# Antibody variants against the carrier domain of beauvericin synthetase

The target is the carrier domain of beauvericin nonribosomal cyclodepsipeptide synthetase from Beauveria bassiana.

Target sequence: TLETGPEARLKEVWLQSFNLEPASPKCGASFFELGGDSITAIKMVNMARAAGLELKVSDIFQNPTLARLQAVMSGDS

Starting antibody Fv, with heavy and light chains each numbered sequentially: VH: QVQLVQSGAEVKKPGASVKVSCKGSGYTFEYYYIHWVRQAPGQRLEWIGEILPILGNIKYNQKFKGRVTLTVDISASTAYMELSSLRSEDTAVYYCAREDALPGNYLTLNIWGQGTLVTVSS VL: DVVMTQSPLSLPVTPGEPASISCRSSQSLVLSEDNNLLNWYLQKPGQSPQLLIYGASNRASGVPDRFSGSGSGTDFTLKISRVEAEDVGVYYCMQAYHTPWTFGQGTKVEIK

The predicted pose of the binder on its target:
């Protein structure tokens, strides 16, 4: 992408994990509503690591929207 | 379409407990955080806590020092907030609100219940 | 806790005139370059809060274009280009970045 910040890289991971366009109204839906499960979460963790992000499966389940997950990655929890 | 409907007004004495319900409809209840917010007369809105029904993940505002308990009944699509050891300063309107997904992926409270007045008087 | 400070706390306005409300946070609310987790609500007399602006600058569905939001980081502004009678009530900013989520004191807008 053209964006390099951690929140932009996490957004790309999210979009790819659910095959979403950036403008899709589904981008803000819950991980669970998008059909996410343990396998999806593991894949997201692996993609995040490849993008230089430290993400855990528990982070995803406890913060199941992109905005929540971005907030956890950017701030202290 | 998406709605949160709360239980009716309550009058309580100091030291008692109150349990307010919040029934969600029009969406998959367990997949989204439910927040609780209160407003004492003439005061600002105050966040009480949040619960994610599917996992039971809860955070509380420390101000309430263990007096608040958030629970859910997924089969009834209903969230509950119980506040114990009531004081007169707990007199307020208590709201539930659903964390909403809006275009551009923003974290918001867009859907609110109608509010439940809890009056604590001797 | 993130402290949210609004100014002014009382704002009497003449109908048709502009209004401006400031909100300042004690910590940055920037999630991304254009994404600040700052929301504005209007609470009309006797009603639940209603969302006006999300992400600092995006109007919620059904909100007239006379309402606009701006700002980033710690300084945010809500503007009403031409105040109408139905705009009376208390306006709150709220940050949704750090728990506990916190609100400003409120700005009471009323017709003078």

However plausible they look, all structures and binding effects here are computed predictions, not measurements.

## The heavy-chain loops

Problem: With the starting design as the template, does the heavy A101E variant still hold onto the target as well as before?

Solution: No, it is predicted to hold on less well. Heavy A101 in CDR-H3 rests against target G28. The glutamate cannot be placed reliably in this variant, so the contacts leave the loss unexplained. The template stays as it is.

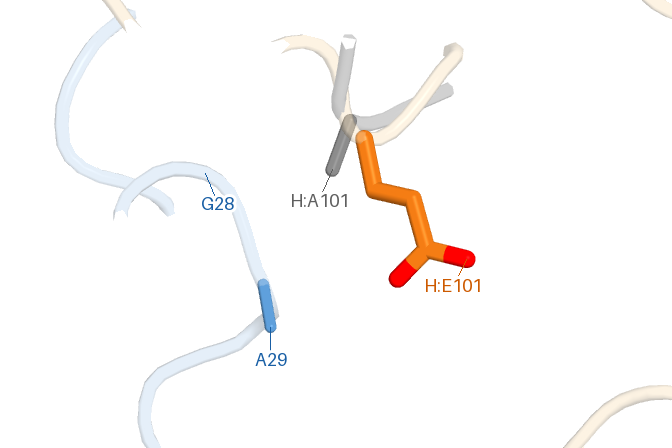
Heavy A101E near target G28 and A29, with the old side chain gray, the new one orange and target residues blue. The close-ups each come from a single predicted structure, whose polar contacts are dashed; the description keeps to bonds found in a majority of the models.

Problem: Rank heavy E50Q against the template: which binds the target more strongly?

Solution: The template is predicted to bind more strongly, and is kept. Heavy E50 in CDR-H2 forms a salt bridge with R68, on a target helix. Glutamine is similar in size but neutral, so the missing charge is the likely cause, although the variant's pose is uncertain.

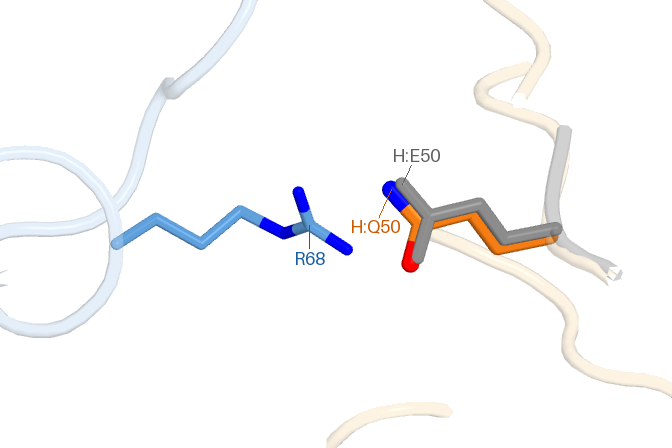
Heavy E50Q overlaid on the template's pose, beside target R68.

Problem: Does binding get worse or better with heavy I54F and heavy E99W together?

Solution: Worse, the prediction says, and neither swap is kept. Heavy I54 leans on target F32, while heavy E99 lies against target R68 and forms another salt bridge with it. Lost charge or added bulk could be responsible, but the swaps come together and yield no dependable structure.

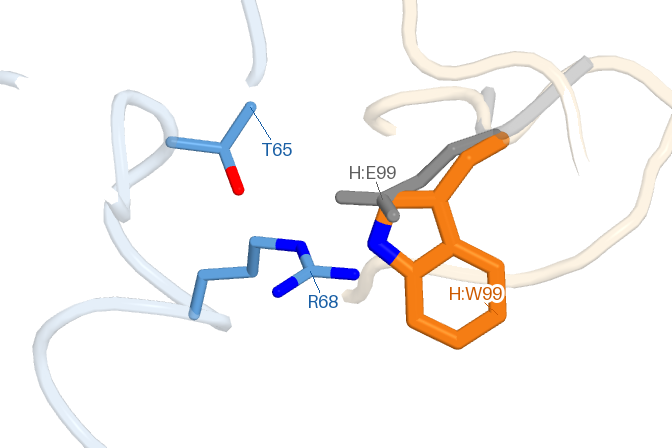
Heavy E99W overlaid on the template's pose, with target T65 and R68.

## Contacts across CDR-L1, CDR-H1 and CDR-H3

Problem: Does the light S32T variant bind the target more tightly than the template?

Solution: No, modelled binding is weaker, so serine stays. Light S32 in CDR-L1 sits against target E7. Threonine retains the hydroxyl and adds a methyl group that may fit poorly here, though no trustworthy pose confirms this.

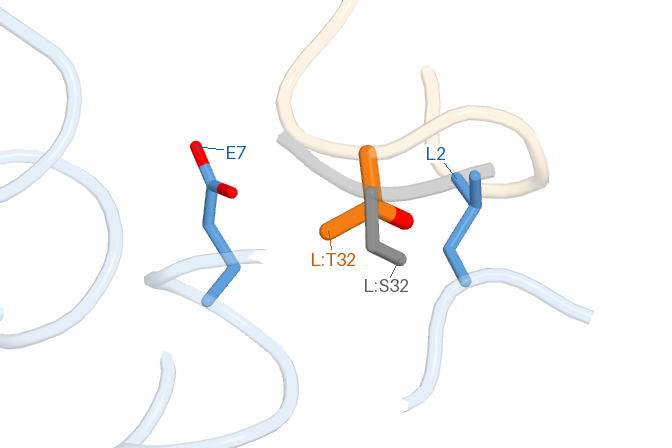
Light S32T with target L2 and E7.

Problem: Does the heavy Y31S variant hold onto the target as well as the template does?

Solution: No, its predicted hold is weaker, and the swap is dropped. Heavy Y31 in CDR-H1 hydrogen-bonds through its backbone to target S30 and lies against target F32 and E33. Serine's placement is unresolved, but it is probably too small to replace the ring's packing.

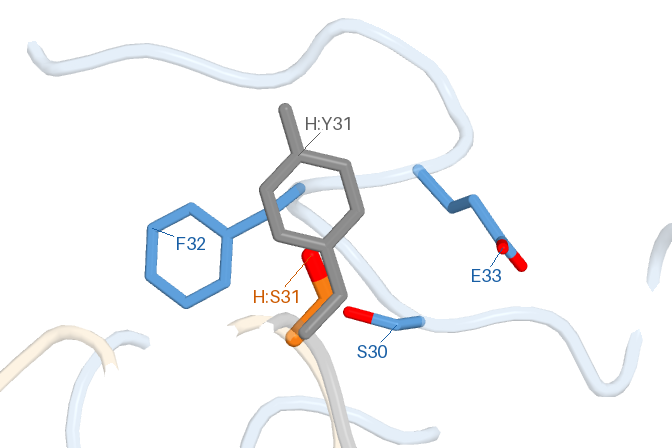
Heavy Y31S with target S30, F32 and E33.

Problem: Which binds more strongly, the heavy Y33L variant or the template?

Solution: The template appears stronger in the prediction and is retained. Heavy Y33 hydrogen-bonds to the backbone of target Q62 and presses against target R68. The variant has no settled pose, but leucine lacks both the hydroxyl and the flat ring that presumably serve those contacts.

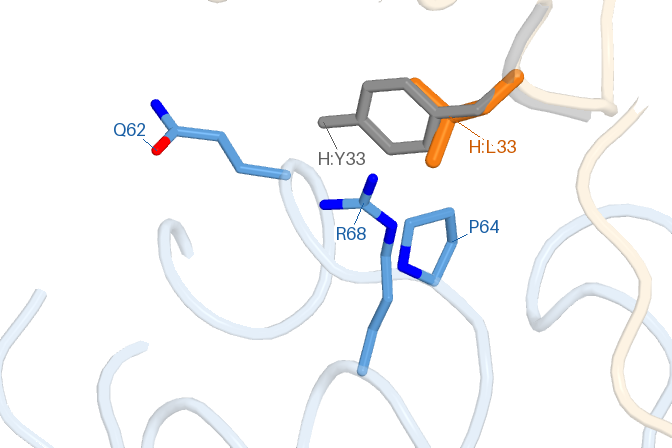
Heavy Y33L overlaid on the template's pose, with target Q62, P64 and R68.

Problem: Can you tell me whether binding gets worse or better with heavy N105D?

Solution: Worse is the expectation, so asparagine remains. Heavy N105 in CDR-H3 touches target L66. Aspartate has nearly the same shape, which suggests that a charge is unwelcome beside this hydrophobic residue, though its own contacts cannot be established.

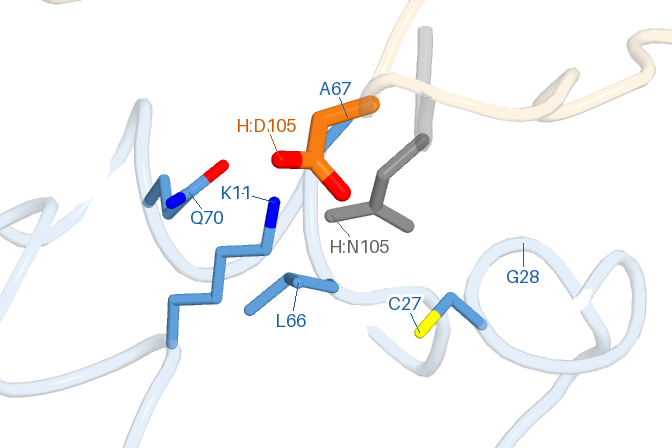
Heavy N105D among target K11, C27, G28, L66, A67 and Q70.

Problem: Does pairing heavy Y33F with light L37F give tighter binding than the template?

Solution: No, computed binding is weaker, and both swaps are set aside. Phenylalanine lacks the hydroxyl with which heavy Y33 can bond to the backbone of target Q62, while light L37 has no consistent target contact to lose. The hydroxyl is a reasonable suspect, but with two swaps and an uncertain structure, an indirect effect of light F37 is also possible.

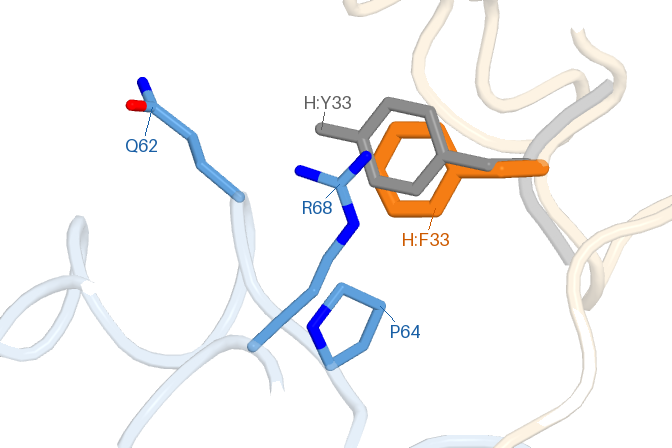
Heavy Y33F overlaid on the template's pose, with target Q62, P64 and R68.

## The target's C-terminal helix and tail

Problem: Does the light Y97R variant still hold onto the target as well as before?

Solution: Yes, and it is predicted to hold even better. Light Y97 in CDR-L3 only grazes target S74 and G75, whereas arginine lies against target D76 and forms a salt bridge with it. A long, positive side chain seems to suit this acidic tail. The variant becomes the template.

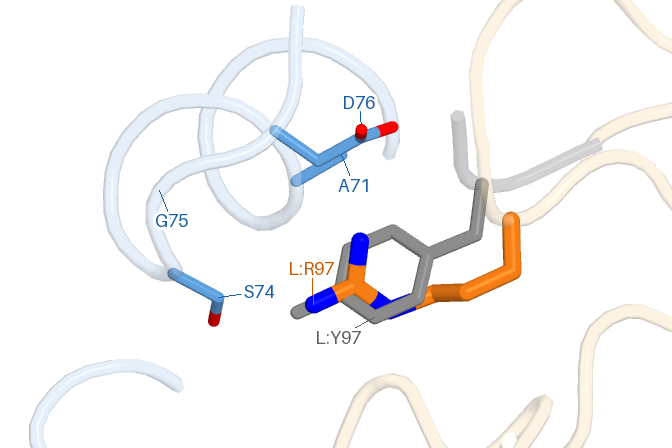
Light Y97R with target A71, S74, G75 and D76.

Problem: Rank heavy L107D against the template: which is the stronger binder?

Solution: The template, by a wide predicted margin, so leucine stays. Heavy L107 in CDR-H3 nestles against target A67 and R68. Aspartate gives no reliable pose. Although it could in principle pair with arginine, this position probably needs nonpolar packing more than charge.

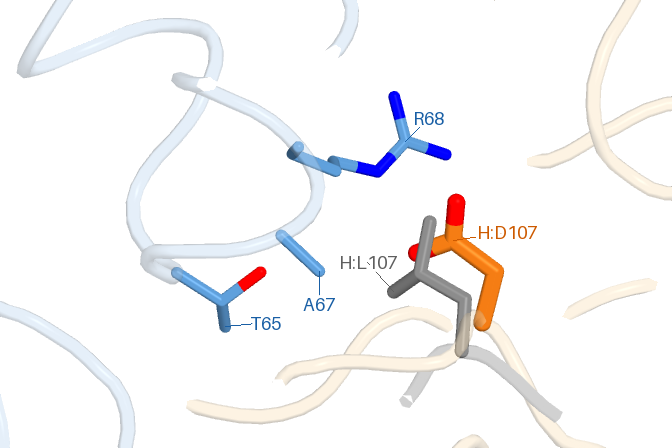
Heavy L107D overlaid on the template's pose, with target T65, A67 and R68.

Problem: Is binding worse or better with heavy E50G plus light L31G?

Solution: Far worse, as modelled, and neither swap is carried forward. Glycine removes the side chain that bridges heavy E50 to target R68, and the one that seats light L31 on target Q70 and A71. It may also loosen both loops. The variant's structure is uncertain, and each swap's share of the loss is unknown.

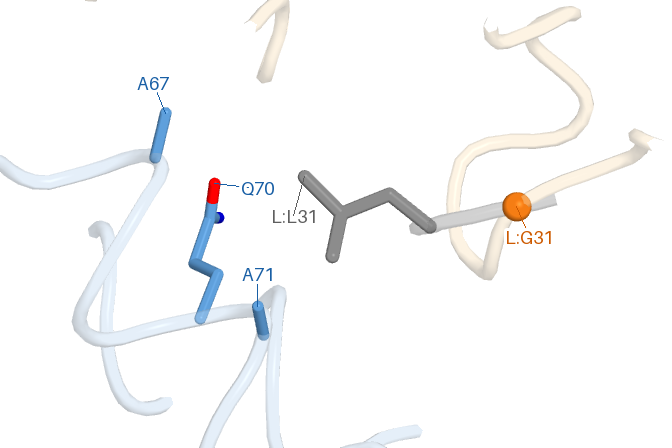
Light L31G with target A67, Q70 and A71.

Problem: Does the heavy H35E variant bind the target more tightly than the template?

Solution: Yes, it is predicted to bind more tightly, and it becomes the template. Heavy H35 hardly reaches target R68, but glutamate forms a salt bridge there, joining heavy E50 and E99. Arginine's broad charged group can engage several carboxylates, which plausibly explains the gain. Light W101 also comes to rest on target R68, and heavy A101 on target A29.

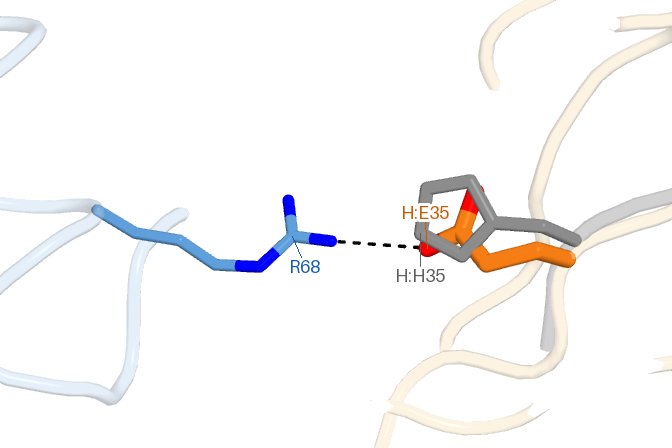
Heavy H35E beside target R68.

Problem: Does the light H98K variant keep as good a hold on the target?

Solution: Yes, its computed hold is about the same. Light H98 lies against target D76, while lysine only brushes D76 and S77, forming no salt bridge. Light S32 and N35 gain hydrogen bonds to target E7, but heavy A101 loses target A29 and heavy N105 loses its bond and packing with target Q70. These shifts may cancel out. The template keeps histidine.

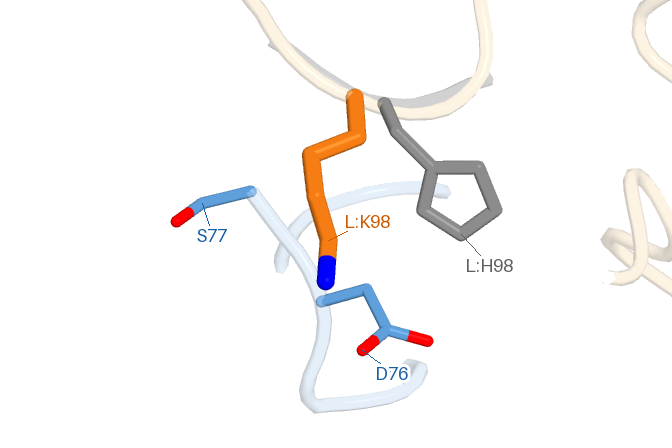
Light H98K with target D76 and S77.

## CDR-H2 and CDR-H3

Problem: Between heavy L102N and the template, which binds more strongly?

Solution: Neither; they look equivalent in the prediction, and the template is unchanged. Heavy L102 skims target P25 and G28, and asparagine skims only P25, while heavy A101 slips off target A29. Heavy position 102 seems too peripheral for this change in polarity to matter much.

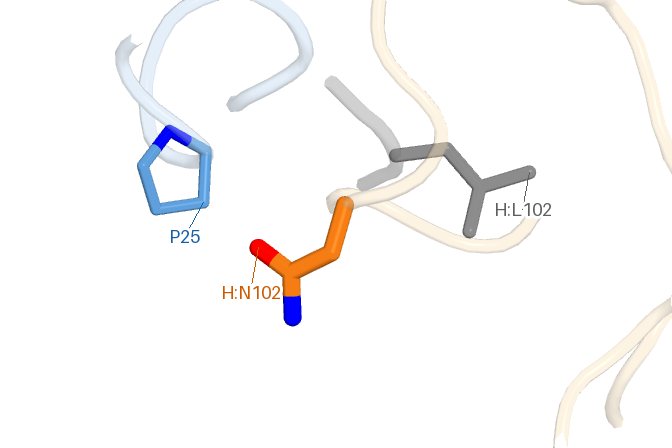
Heavy L102N near target P25.

Problem: Can you tell me whether binding gets worse or better with heavy L55N and heavy A101E together?

Solution: Better, according to the prediction, and both swaps enter the template. Heavy L55 packs against target F32 and F61, whereas asparagine hydrogen-bonds to the F61 backbone. Heavy A101 touches target A29, whereas glutamate lies against target G28, L66 and A67, bonding to T65 and to the backbone of L66 and A67. Heavy N105 gives up its contacts with target A67 and Q70.

Target L66 and A67 begin a helix, where exposed backbone NH groups generally suit a carboxylate. Yet heavy A101E alone is predicted to weaken the starting design, so its effect may depend on heavy N55 or the swaps already adopted. Neither member of the pair can take sole credit.

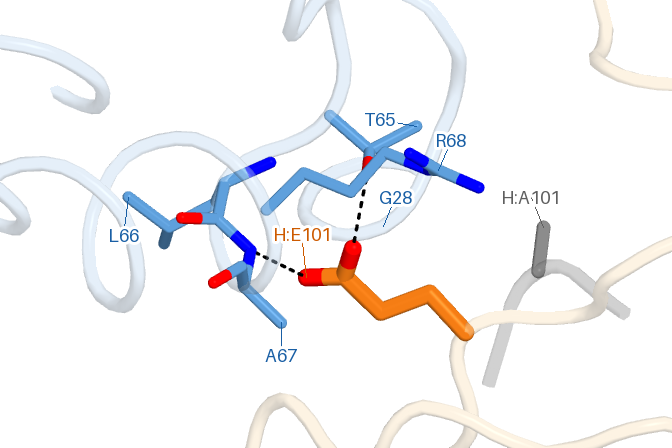
Heavy A101E with target G28, T65, L66, A67 and R68, the old binder overlaid on the new pose.

## CDR-H1 and the patch around target F32

Problem: Does the heavy Y31I variant bind more tightly than the template?

Solution: No, predicted binding is far weaker, so tyrosine stays. Isoleucine still meets target F32 and E33, but the backbone bond to target S30 disappears. Heavy Y32 also loses its bond and packing with S30, and heavy E101 leaves target G28. A new hydrogen bond from heavy K59 to target N63 apparently cannot compensate.

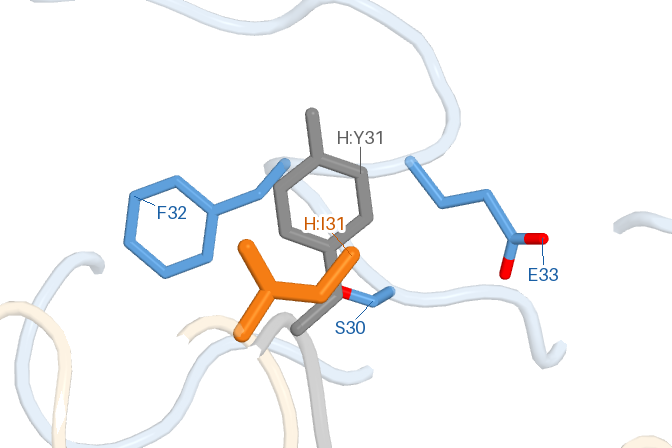
Heavy Y31I with target S30, F32 and E33.

Problem: With heavy Y32D and heavy E35W, does the antibody hold on as well as before?

Solution: No, it is expected to hold on less well, and the template stands. Heavy Y32 packs against and hydrogen-bonds with target S30 and E33, while aspartate scarcely reaches S30. Tryptophan trades the salt bridge of heavy E35 for a glancing touch on target R68. Either loss could account for the result. Elsewhere, heavy N105 gains target A67 and light L31 loses target A71.

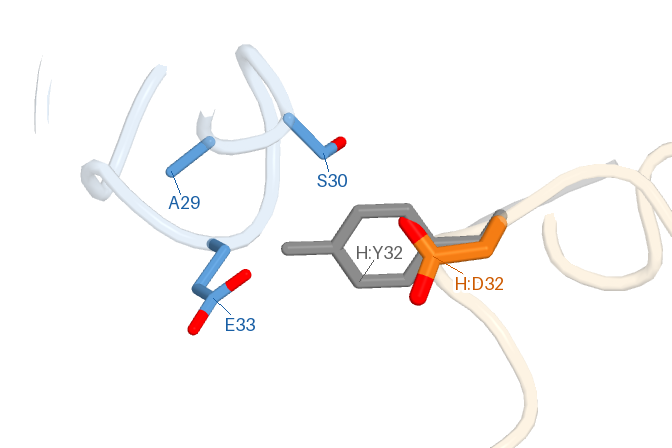
Heavy Y32D with target A29, S30 and E33.

Problem: Rank heavy Y31Q against the template: which binds more strongly?

Solution: The template is predicted to be far stronger and is kept. Glutamine preserves the backbone bond to target S30 and the contact with F32, but loses E33. Heavy Y32 no longer bonds to the S30 backbone. Heavy E101 loses target G28 and T65 and sits near the like charge of target E33, while heavy N105 gains target A67. Taken with serine and isoleucine, this suggests that tyrosine helps seat the neighbouring contacts as well as its own.

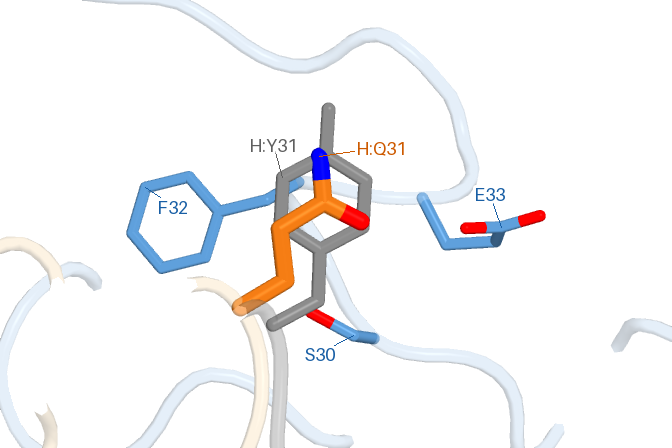
Heavy Y31Q with target S30, F32 and E33.

## The whole interface

The best design carries light Y97R with heavy H35E, L55N and A101E. It is predicted to bind far better than the start, with moderate confidence in the modelled interface.

Its sequence: VH: QVQLVQSGAEVKKPGASVKVSCKGSGYTFEYYYIEWVRQAPGQRLEWIGEILPINGNIKYNQKFKGRVTLTVDISASTAYMELSSLRSEDTAVYYCAREDELPGNYLTLNIWGQGTLVTVSS VL: DVVMTQSPLSLPVTPGEPASISCRSSQSLVLSEDNNLLNWYLQKPGQSPQLLIYGASNRASGVPDRFSGSGSGTDFTLKISRVEAEDVGVYYCMQARHTPWTFGQGTKVEIK

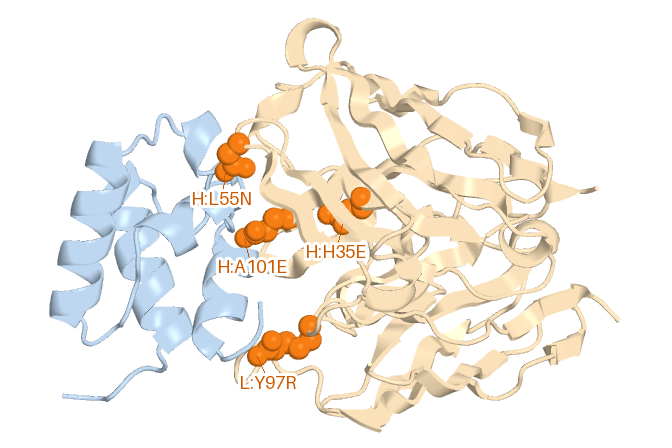
The final complex, with the target pale blue, the binder pale orange and side chains that differ from the start as orange spheres.

The predictions favor surrounding target R68 with glutamates at heavy 35, 50 and 99, supported by tyrosine at heavy 33 and leucine at heavy 107. They favor tyrosines at heavy 31 and 32 against target S30, F32 and E33, and arginine at light 97 for target D76. In that setting, they also favor heavy N55 and E101 as a pair, both bonding to the target's backbone. Heavy I54 and light L31 supply nonpolar packing, though neither is varied alone, while light 98 tolerates lysine and heavy 102 tolerates asparagine.

The predictions argue against replacing heavy Y31 with a smaller, nonaromatic residue, stripping side chains or charge from the glutamate cluster, and putting threonine at light 32. They also disfavor aspartate at heavy 105 or 107: negative charge appears to help where it meets a well-placed partner, and to hurt where the binder relies on packing against the target's helix.